# An antibody Fv against a DUF5615 domain-containing protein

The target was a DUF5615 domain-containing protein, possibly a single domain of it, and the binder was an antibody Fv. All structures and outcomes here came from computational prediction, and none was measured in the lab.

Target sequence: MSVQLLLDENLSERLLPLLSGGFPGSRHVRLLGLGGADDLAIWDRALLDGDLLVTKDEDFLRISMSRGFPPKVICLAIGNAGNAATAGLLLDHIDAIEAFSSHPEAGFLVLSPGP

Starting design: VH: EVQLVESGGGLVQPGGSLRLSCAASGFDFEYAFMNWVRQAPGKGLEWVGEIKSKSAGGTTHYAESVKGRFTISRDDSKNSLYLQMNSLKTEDTAVYYCARRPVGINLEKGSLTFLDPWGQGTTVTVSS VL: DIVMTQTPLSLSVTPGQPASISCKSSQSVRDIFGPVYPNWVLQKPGQSPQRLIYEIRNFVSGVPDRFSGSGSGTDFTLKISRVEAEDVGVYYCMQKSDSITFGQGTKLEIK

A model of the two together, with the target as the first chain:
């Protein structure tokens, strides 16, 4: 079964077509009518839909440590990278993201570019 | 604010029993992995055991020094962690802390394991 | 059944000078994501233990940037670039496998 992502507002909607081959069915909060929603509303939607929440916002790591999972969180440590680099980071780590999605204990995953 | 408060410590004779409690607030206790750690007078830290969240199977693990004598349990409806200590020995004399273990992954480092927060501790003295 | 060995067990440092604490594990720990690194705990005089460092990209509130952890395999180091009076206490390394194991502790004092 493929992993489904929910992209936070600090990521571009233009990532969706770039990710469709590796993460089919992934969505962006703005296309769900959650543009401008607070963090807990976005959290609750990912919970409801069974998605992995993908963000650059470290506040979601704090929420994950406080609330546990579900949902699980992927935090991208990528700075102001463009859409191609951002999609590449996710696509290059599909196997790790799938292992994380099914991991019985881990609630968050930090991804960064290699050295 | 995230808080852990231990209670139930006291003086007990060798062979006796005692039950410690840890009250949690400020976080979703039902998803937390909870630990007991002890510190004998003038000594370092010694892990006692862990109970995982119900969603992760609710399983327990114990240090060899306490296995068979100590039992960790939790009551998620009361946000409470417990340590039942039986067949106490003088070497069980210590301050007992509860602590939470968050779990995350950094792809460069593997699993990230730490204890945060810690309680203030409760003192158990096993003496004849 | 991992043993964590800290050196030195006691350290006396002039304020403003660096300090370094070594932690060696009896074996490396790995999971499906690779190595599992030990973490560090500080116990200040008269207080309960507290988390000192975890290796998330961003710094955690209340941990000064003069603290850093490094190492690989079985050899790990905590460094303090400039020791301050508030750094006094006992430092423990901590490793998770099936169980949790602490080093013996390193007492840091100001001279």
């Amino acid at each position: 079964m493929s992993v489904q992502l929910l992209l936070d507002e600090n990521l571009s909607e233009r990532l969706l077509p770039l990710l469709s081959g590796g993460f089919p069915g992934s969505r962006h909060v703005r296309l769900l009518g959650l543009g401008g929603a607070d963090d807990l509303a976005i959290w609750d939607r990912a919970l409801l839909d069974g998605d992995l929440l993908v963000t650059k916002d470290e506040d979601f790591l704090r929420i994950s440590m406080s609330r546990g999972f579900p949902p699980k969180v992927i935090c991208l440590a990528i700075g102001n990278a463009g859409n191609a680099a951002t999609a590449g980071l996710l696509l290059d780590h599909i196997d790790a993201i799938e292992a994380f999605s099914s991991h019985p204990e881990a609630g968050f995953l930090v991804l960064s570019p290699g050295p | 604010e995230v808080q852990l408060v231990e209670s139930g410590g006291g003086l007990v004779q060798p062979g006796g029993s005692l039950r410690l409690s840890c009250a949690a607030s400020g976080f979703d206790f039902e998803y937390a992995f909870m630990n007991w750690v002890r510190q004998a007078p003038g000594k370092g830290l010694e892990w006692v055991g862990e109970i995982k969240s119900k969603s992760a199977g609710g399983t327990t693990h114990y240090a060899e020094s306490v296995k068979g004598r100590f039992t960790i349990s939790r009551d998620d409806s009361k946000n409470s962690l417990y340590l039942q200590m039986n067949s106490l020995k003088t070497e069980d004399t210590a301050v007992y802390y509860c602590a939470r273990r968050p779990v995350g992954i950094n792809l460069e480092k593997g699993s990230l394991t730490f204890l945060d927060p810690w309680g203030q501790g409760t003192t158990v003295t096993v003496s004849s | 059944d991992i043993v964590m060995t800290q050196t030195p067990l006691s350290l006396s440092v002039t304020p403003g000078q660096p300090a370094s604490i070594s932690c060696k594990s009896s074996q490396s720990v790995r999971d499906i994501f690779g190595p599992v690194y030990p973490n560090w705990v500080l116990q200040k005089p008269g207080q309960s233990p507290q988390r000192l460092i975890y290796e998330i990209r961003n710094f955690v509130s209340g941990v000064p940037d003069r603290f850093s952890g490094s190492g690989s395999g079985t050899d790990f180091t905590l460094k303090i670039s400039r020791v301050e009076a508030e750094d006094v206490g006992v430092y423990y390394c901590m490793q998770k496998s099936d169980s949790i194991t602490f080093g013996q502790g390193t007492k840091l004092e100001i001279k």

Residues are numbered sequentially along each chain, not by an antibody scheme.

The starting design sat with its CDR-H3 loop alongside the target strand running from Phe108 to Leu111. Heavy-chain Val103, Ile105 and Leu107 hydrogen-bonded, backbone to backbone, with target Gly107, Phe108 and Val110, and covered neighbouring residues including Ala106, Leu109 and Leu111. Target Glu105 formed salt bridges with heavy-chain Lys52 and Arg101 and lay against heavy-chain Phe33. Heavy-chain Arg100 and Phe114 engaged Met65 in a target helix, while light-chain Phe33 rested on target Ala99, Phe100 and His103, and light-chain Ile56 on target Phe108.

Each step was made on, and compared with, the best design so far, called the baseline.

## 1. Heavy-chain Tyr31 to Glu

After heavy-chain Tyr31 was changed to Glu, predicted affinity increased over the starting design. In CDR-H1, the tyrosine had rested on target loop residues Phe69 and Pro70, which the glutamate only grazed. This thinner contact did not explain the gain. The variant became the baseline.

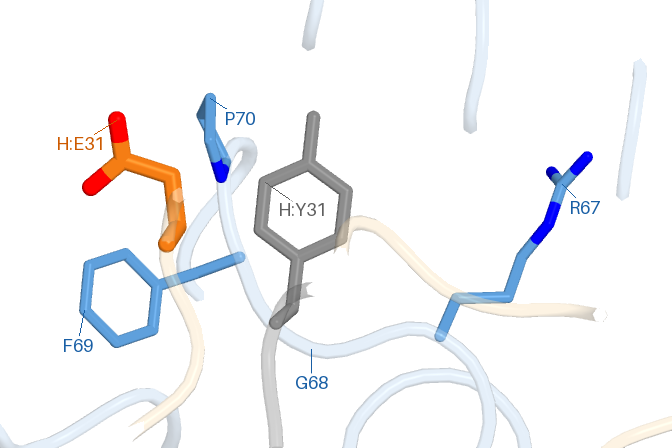
Heavy-chain Tyr31 to Glu, with the old side chain gray, the new one orange, and target Arg67, Gly68, Phe69 and Pro70 blue. In every panel, a dashed line is a polar contact in that particular model; a bond that most other predictions lack is treated as absent in the text.

## 2. Heavy-chain Val103 to Tyr

Heavy-chain Val103 to Tyr left the Fv a stronger predicted binder. This CDR-H3 residue kept its contacts with target Glu105 and Ala106 and its backbone bond to Gly107, and now reached target His103 as well. Heavy-chain Glu31 also settled against target Phe69. The larger ring may have helped by covering more of the target loop. Tyr103 was carried forward.

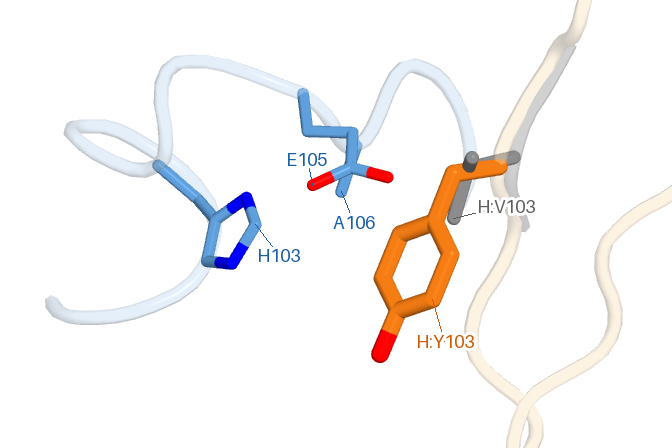
Heavy-chain Val103 to Tyr beside target His103, Glu105 and Ala106.

## 3. Heavy-chain Ala56 to Tyr and Arg100 to Leu, light-chain Ile56 to Met

The variant combining heavy-chain Ala56 to Tyr and Arg100 to Leu with light-chain Ile56 to Met was predicted to be detrimental. Heavy-chain Tyr56, in CDR-H2, stayed on target Pro104, and light-chain Met56, in CDR-L2, added target Met65 to its Phe108 contact. In CDR-H3, Arg100 had hydrogen-bonded to the backbone of target Met65 and Ser66, whereas leucine, whose side chain cannot donate such bonds, merely brushed Ser66. That loss was a plausible cause, though not isolated. The baseline stood.

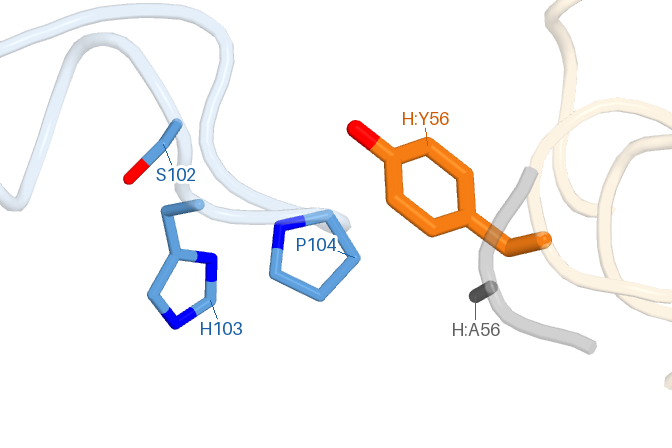
Heavy-chain Ala56 to Tyr beside target Ser102, His103 and Pro104.

## 4. Heavy-chain Glu31 to Tyr

For heavy-chain Glu31 to Tyr, binding was expected to hold. The restored tyrosine covered target Phe69 and Pro70, where the glutamate had met only Phe69. Since reversing step 1 cost nothing apparent, any advantage of glutamate seemed to depend on the surrounding sequence. The baseline kept Glu31.

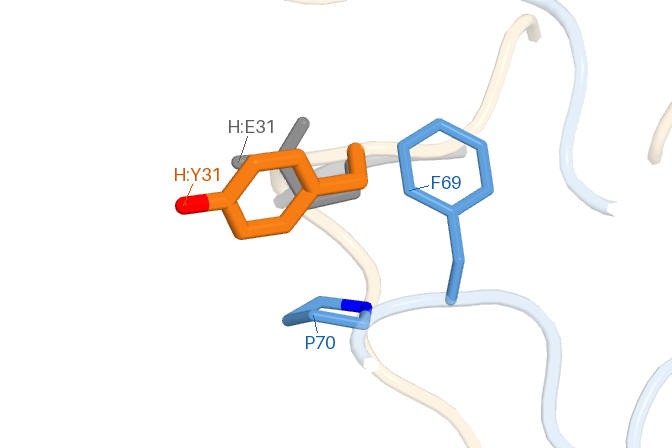
Heavy-chain Glu31 to Tyr with target Phe69 and Pro70.

## 5. Heavy-chain Tyr103 to Asn

Following heavy-chain Tyr103 to Asn, predicted affinity decreased sharply from the baseline. Asparagine retained target Glu105, Ala106 and the backbone bond to Gly107, but lost His103. Other heavy-chain contacts with target Arg67, Phe69 and Pro104 also went, and gains such as a salt bridge from heavy-chain Lys52 to target Glu105 did not compensate. A small polar amide probably suited this site poorly, being costly to withdraw from water. Tyr103 stayed.

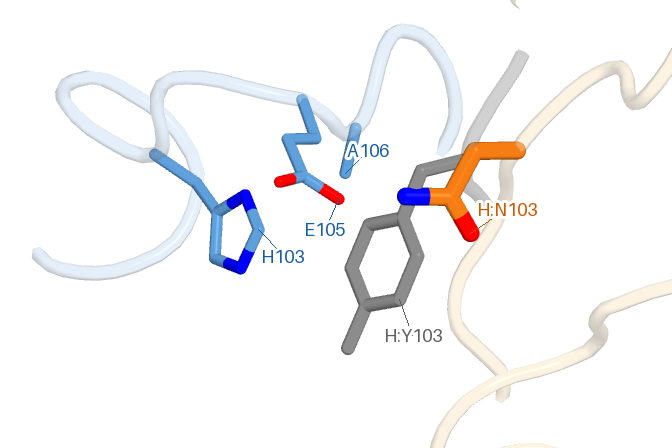
Heavy-chain Tyr103 to Asn near target His103, Glu105 and Ala106.

## 6. Heavy-chain Gly104 to Ile

Heavy-chain Gly104 to Ile gave an about equally good binder in the prediction. The CDR-H3 glycine had hardly reached target Phe108, while isoleucine lay against both Phe108 and Met65. However, heavy-chain Tyr103 lost its contact with target His103 and its backbone bond to Gly107, so the added bulk may have traded one interaction for another. Gly104 was retained.

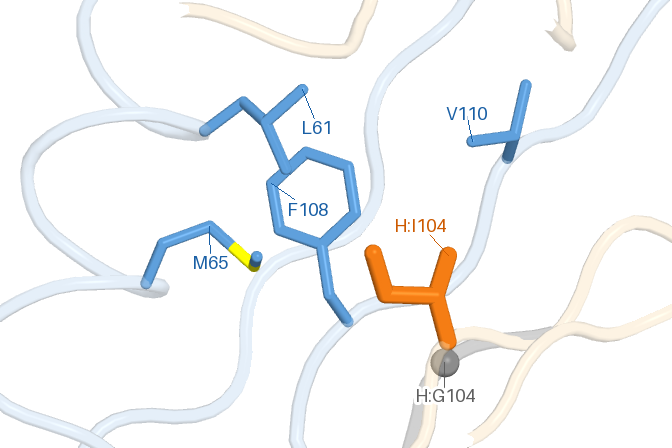
Heavy-chain Gly104 to Ile among target Leu61, Met65, Phe108 and Val110.

## 7. Heavy-chain Phe33 to Val

Heavy-chain Phe33 to Val was evaluated next; the computed effect was inconsequential. Either side chain at this CDR-H1 position touched target Glu105, and with valine present heavy-chain Lys52 regained its salt bridge to that residue. The aromatic ring appeared dispensable, but the baseline was unchanged.

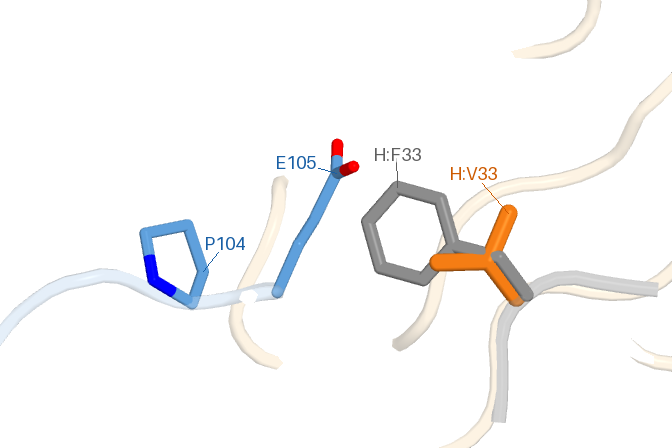
Heavy-chain Phe33 to Val beside target Pro104 and Glu105.

## 8. Light-chain Phe59 to Val

With light-chain Phe59 to Val, binding was expected to stay level. The smaller CDR-L2 side chain gave up target Cys75 but still met Glu58 and Leu61 on the helix, suggesting that the longer reach contributed little. Phe59 remained in the baseline.

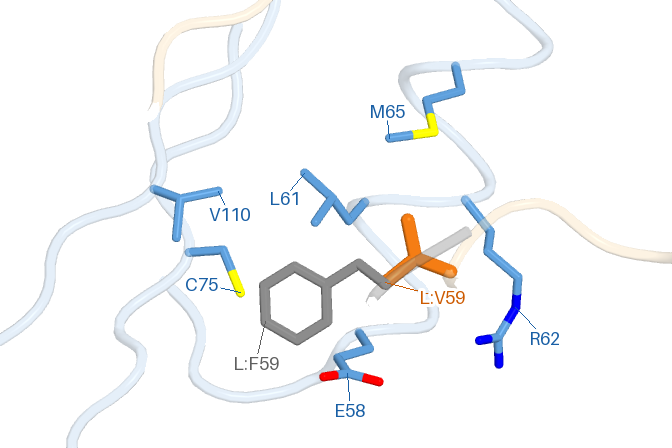
Light-chain Phe59 to Val with target Glu58, Leu61, Arg62, Met65, Cys75 and Val110.

## 9. Heavy-chain Tyr103 to Glu

After heavy-chain Tyr103 to Glu, modelled affinity decreased. The backbone bond to target Gly107 survived, but the His103 contact vanished and the new carboxylate sat close to target Glu105. Charge repulsion may have contributed, yet neutral asparagine had fared worse still, so loss of nonpolar surface better fitted both results. The mutation was dropped.

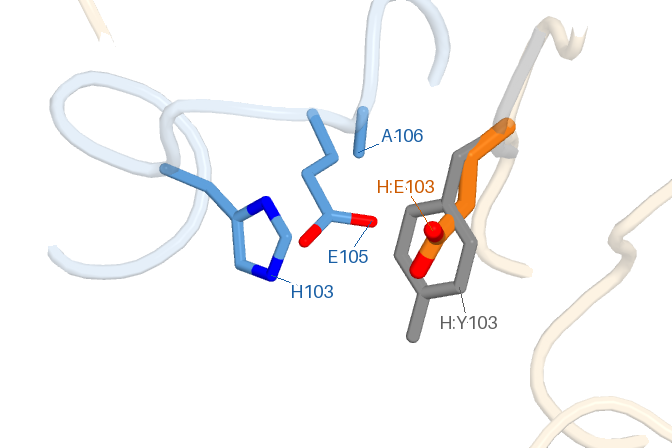
Heavy-chain Tyr103 to Glu near target His103, Glu105 and Ala106.

## 10. Heavy-chain Phe33 to Arg, Arg101 to Leu and Asn106 to Gly

Together, heavy-chain Phe33 to Arg, Arg101 to Leu and Asn106 to Gly left a weaker predicted binder. Arg33 formed a salt bridge with target Glu105, and heavy-chain Ser53 added hydrogen bonding to it. In CDR-H3, though, Leu101 lost the original salt bridge and found no lasting partner, while Gly106 gave up most of the contact with target Val110. The CDR-H3 losses may have outweighed the gains, and the set was not kept.

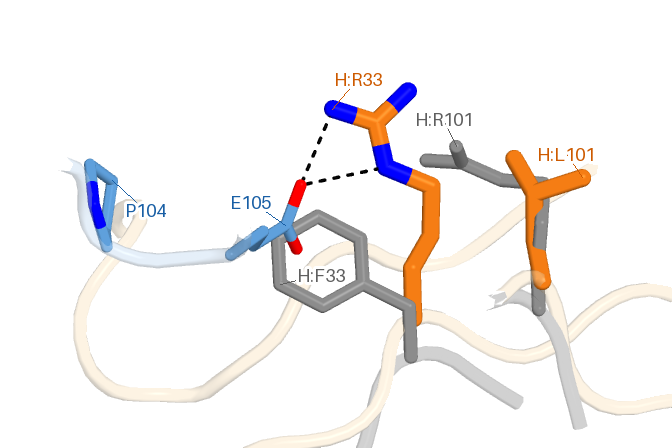
Heavy-chain Phe33 to Arg and Arg101 to Leu with target Pro104 and Glu105.

## 11. Heavy-chain Arg101 to Ser, Pro102 to Met and Tyr103 to Ile

For heavy-chain Arg101 to Ser, Pro102 to Met and Tyr103 to Ile, the computed verdict was beneficial. Ser101 replaced the salt bridge to target Glu105 with a hydrogen bond. Where proline had made no consistent contact, Met102 reached target Gly68, Phe69, Gly107 and Phe108. Ile103 lost target His103 but stayed against Glu105 and Ala106, and its backbone now bonded to Glu105 as well as Gly107.

A flexible nonpolar methionine suits aromatic neighbours, and isoleucine favors the extended backbone needed for strand pairing. Either could have helped, but no mutation was tested alone. All three entered the baseline.

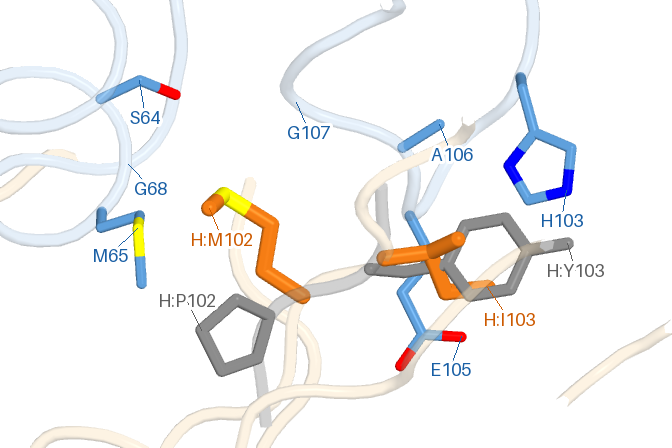
Heavy-chain Tyr103 to Ile and Pro102 to Met with target Ser64, Met65, Gly68, His103, Glu105, Ala106 and Gly107.

## 12. Heavy-chain Met102 to Tyr, Ile105 to Tyr and Asp116 to Phe

With heavy-chain Met102 to Tyr, Ile105 to Tyr and Asp116 to Phe, all in CDR-H3, binding was expected to fall. Both tyrosines preserved the earlier contacts and added hydrogen bonds, Tyr102 to target Ser64 and Tyr105 to target His103. Phe116, like the aspartate, only skimmed the target helix. Light-chain contacts shifted, with Phe33 leaving target His103 and Ile56 leaving Leu61. The contacts gave no clear explanation, although crowding by the rings was possible. The baseline stood.

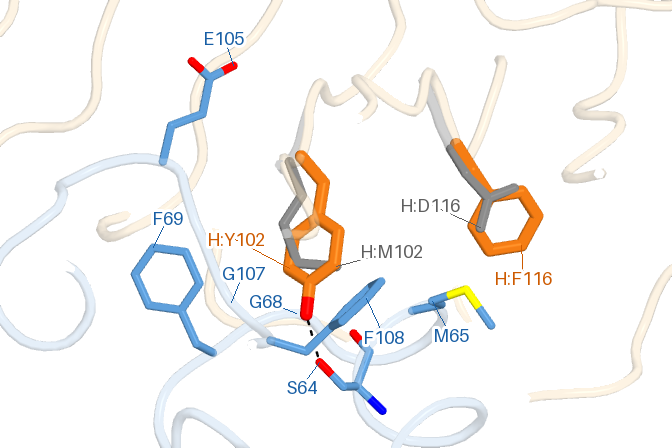
Heavy-chain Met102 to Tyr and Asp116 to Phe with target Ser64, Met65, Gly68, Phe69, Glu105, Gly107 and Phe108.

## 13. Heavy-chain Phe27 to Ile

Following heavy-chain Phe27 to Ile, predicted affinity was maintained. The CDR-H1 phenylalanine had only grazed target Arg67, and isoleucine lay just as lightly on Ser66 and Arg67, consistent with a peripheral position. The mutation was not carried forward.

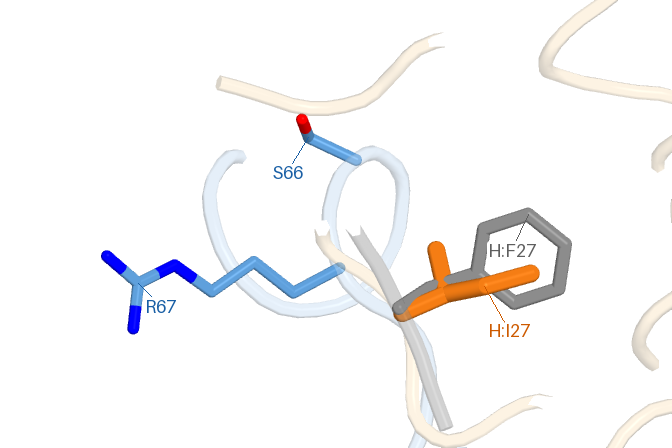
Heavy-chain Phe27 to Ile near target Ser66 and Arg67.

## 14. Heavy-chain Ala56 to Glu and Ser101 to Arg, light-chain Arg57 to Lys

Heavy-chain Ala56 to Glu and Ser101 to Arg, with light-chain Arg57 to Lys, made the Fv a weaker binder as modelled. Glu56 stayed on target Pro104, and Lys57 in CDR-L2 exchanged a faint contact with target Glu58 for one with Arg62. Arg101 restored the salt bridge to target Glu105, but heavy-chain Met102 came away from target Phe69, Gly107 and Phe108. The long arginine may have displaced its neighbour, though the combination left the cause open. None was kept.

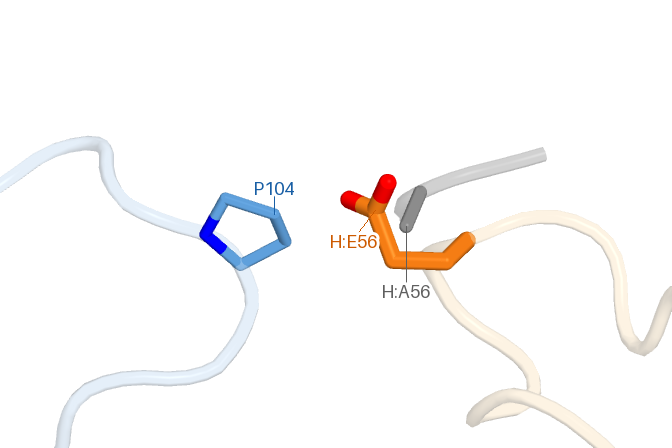
Heavy-chain Ala56 to Glu beside target Pro104.

## 15. Light-chain Ile56 to Leu

Light-chain Ile56 to Leu was computed to be inconsequential. Isoleucine had spanned target Glu58, Leu61 and Met65, whereas leucine held only Met65. Elsewhere, heavy-chain Glu108 gained a hydrogen bond to target Ser112, so the lost helix contacts were perhaps minor or offset. Ile56 stayed.

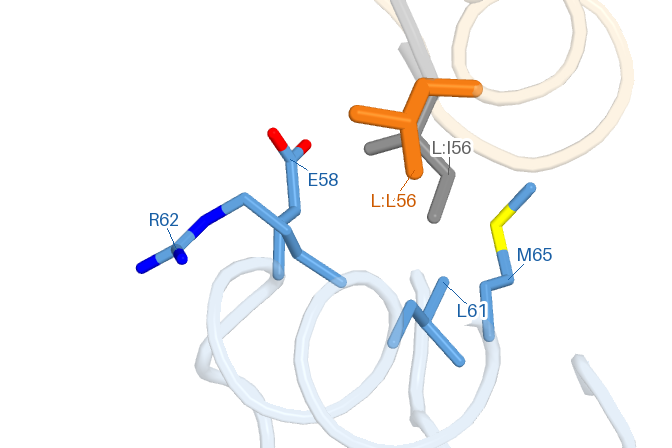
Light-chain Ile56 to Leu with target Glu58, Leu61, Arg62 and Met65.

## 16. Light-chain Ile56 to Met, Arg57 to Tyr and Phe59 to Asn

For light-chain Ile56 to Met, Arg57 to Tyr and Phe59 to Asn, binding was expected to hold. Met56 let go of the target helix, but Tyr57 took up Leu61 and Met65, along with Phe108. Asn59 left target Phe108 and Val110 and hydrogen-bonded through its backbone to Arg62. CDR-L2 seemed able to cover this surface in several ways. The baseline was unchanged.

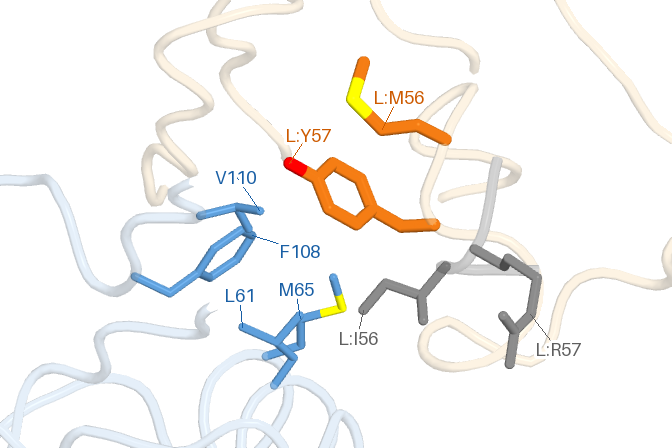
Light-chain Arg57 to Tyr and Ile56 to Met, with the old binder laid onto the new pose, beside target Leu61, Met65, Phe108 and Val110.

## The final design and what the target favors

The best design was the step 11 variant, which differed from the start by heavy-chain Tyr31 to Glu, Arg101 to Ser, Pro102 to Met and Val103 to Ile. It ranked far above the starting design, and its interface was predicted with confidence.

Final sequence: VH: EVQLVESGGGLVQPGGSLRLSCAASGFDFEEAFMNWVRQAPGKGLEWVGEIKSKSAGGTTHYAESVKGRFTISRDDSKNSLYLQMNSLKTEDTAVYYCARSMIGINLEKGSLTFLDPWGQGTTVTVSS VL: DIVMTQTPLSLSVTPGQPASISCKSSQSVRDIFGPVYPNWVLQKPGQSPQRLIYEIRNFVSGVPDRFSGSGSGTDFTLKISRVEAEDVGVYYCMQKSDSITFGQGTKLEIK

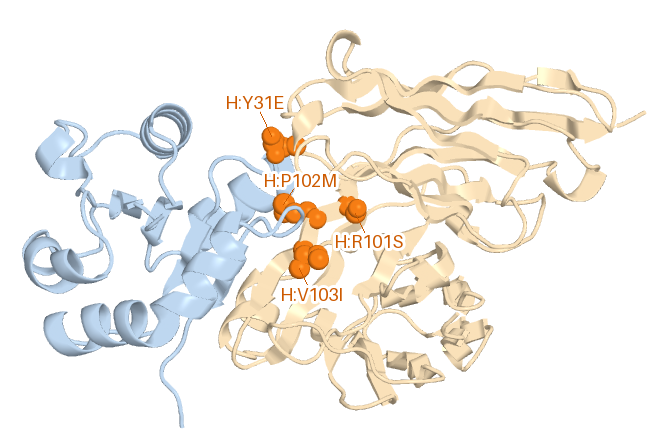
The final complex, with the target pale blue, the binder pale orange and the side chains that differ from the start as orange spheres.

The predictions favored an extended CDR-H3 whose backbone paired with the target from Glu105 to Val110, presenting nonpolar side chains at heavy-chain positions 103, 105 and 107. Position 103 gave the clearest evidence: tyrosine beat valine, isoleucine served in the best combination, and glutamate and especially asparagine were residues to avoid.

Combined mutations pointed, less certainly, to heavy-chain Arg100 for hydrogen bonding to the target backbone from Met65 to Arg67, a small polar Ser101 at target Glu105, and a flexible Met102 between target Phe69 and Phe108. Heavy-chain positions 27, 33 and 104 and light-chain CDR-L2 tolerated substitution, and the preference for heavy-chain Glu31 appeared to depend on context.

The predictions did not favor adding several aromatic rings to CDR-H3 at once, or gaining a salt bridge to target Glu105 while giving up the loop's close fit along the target strand.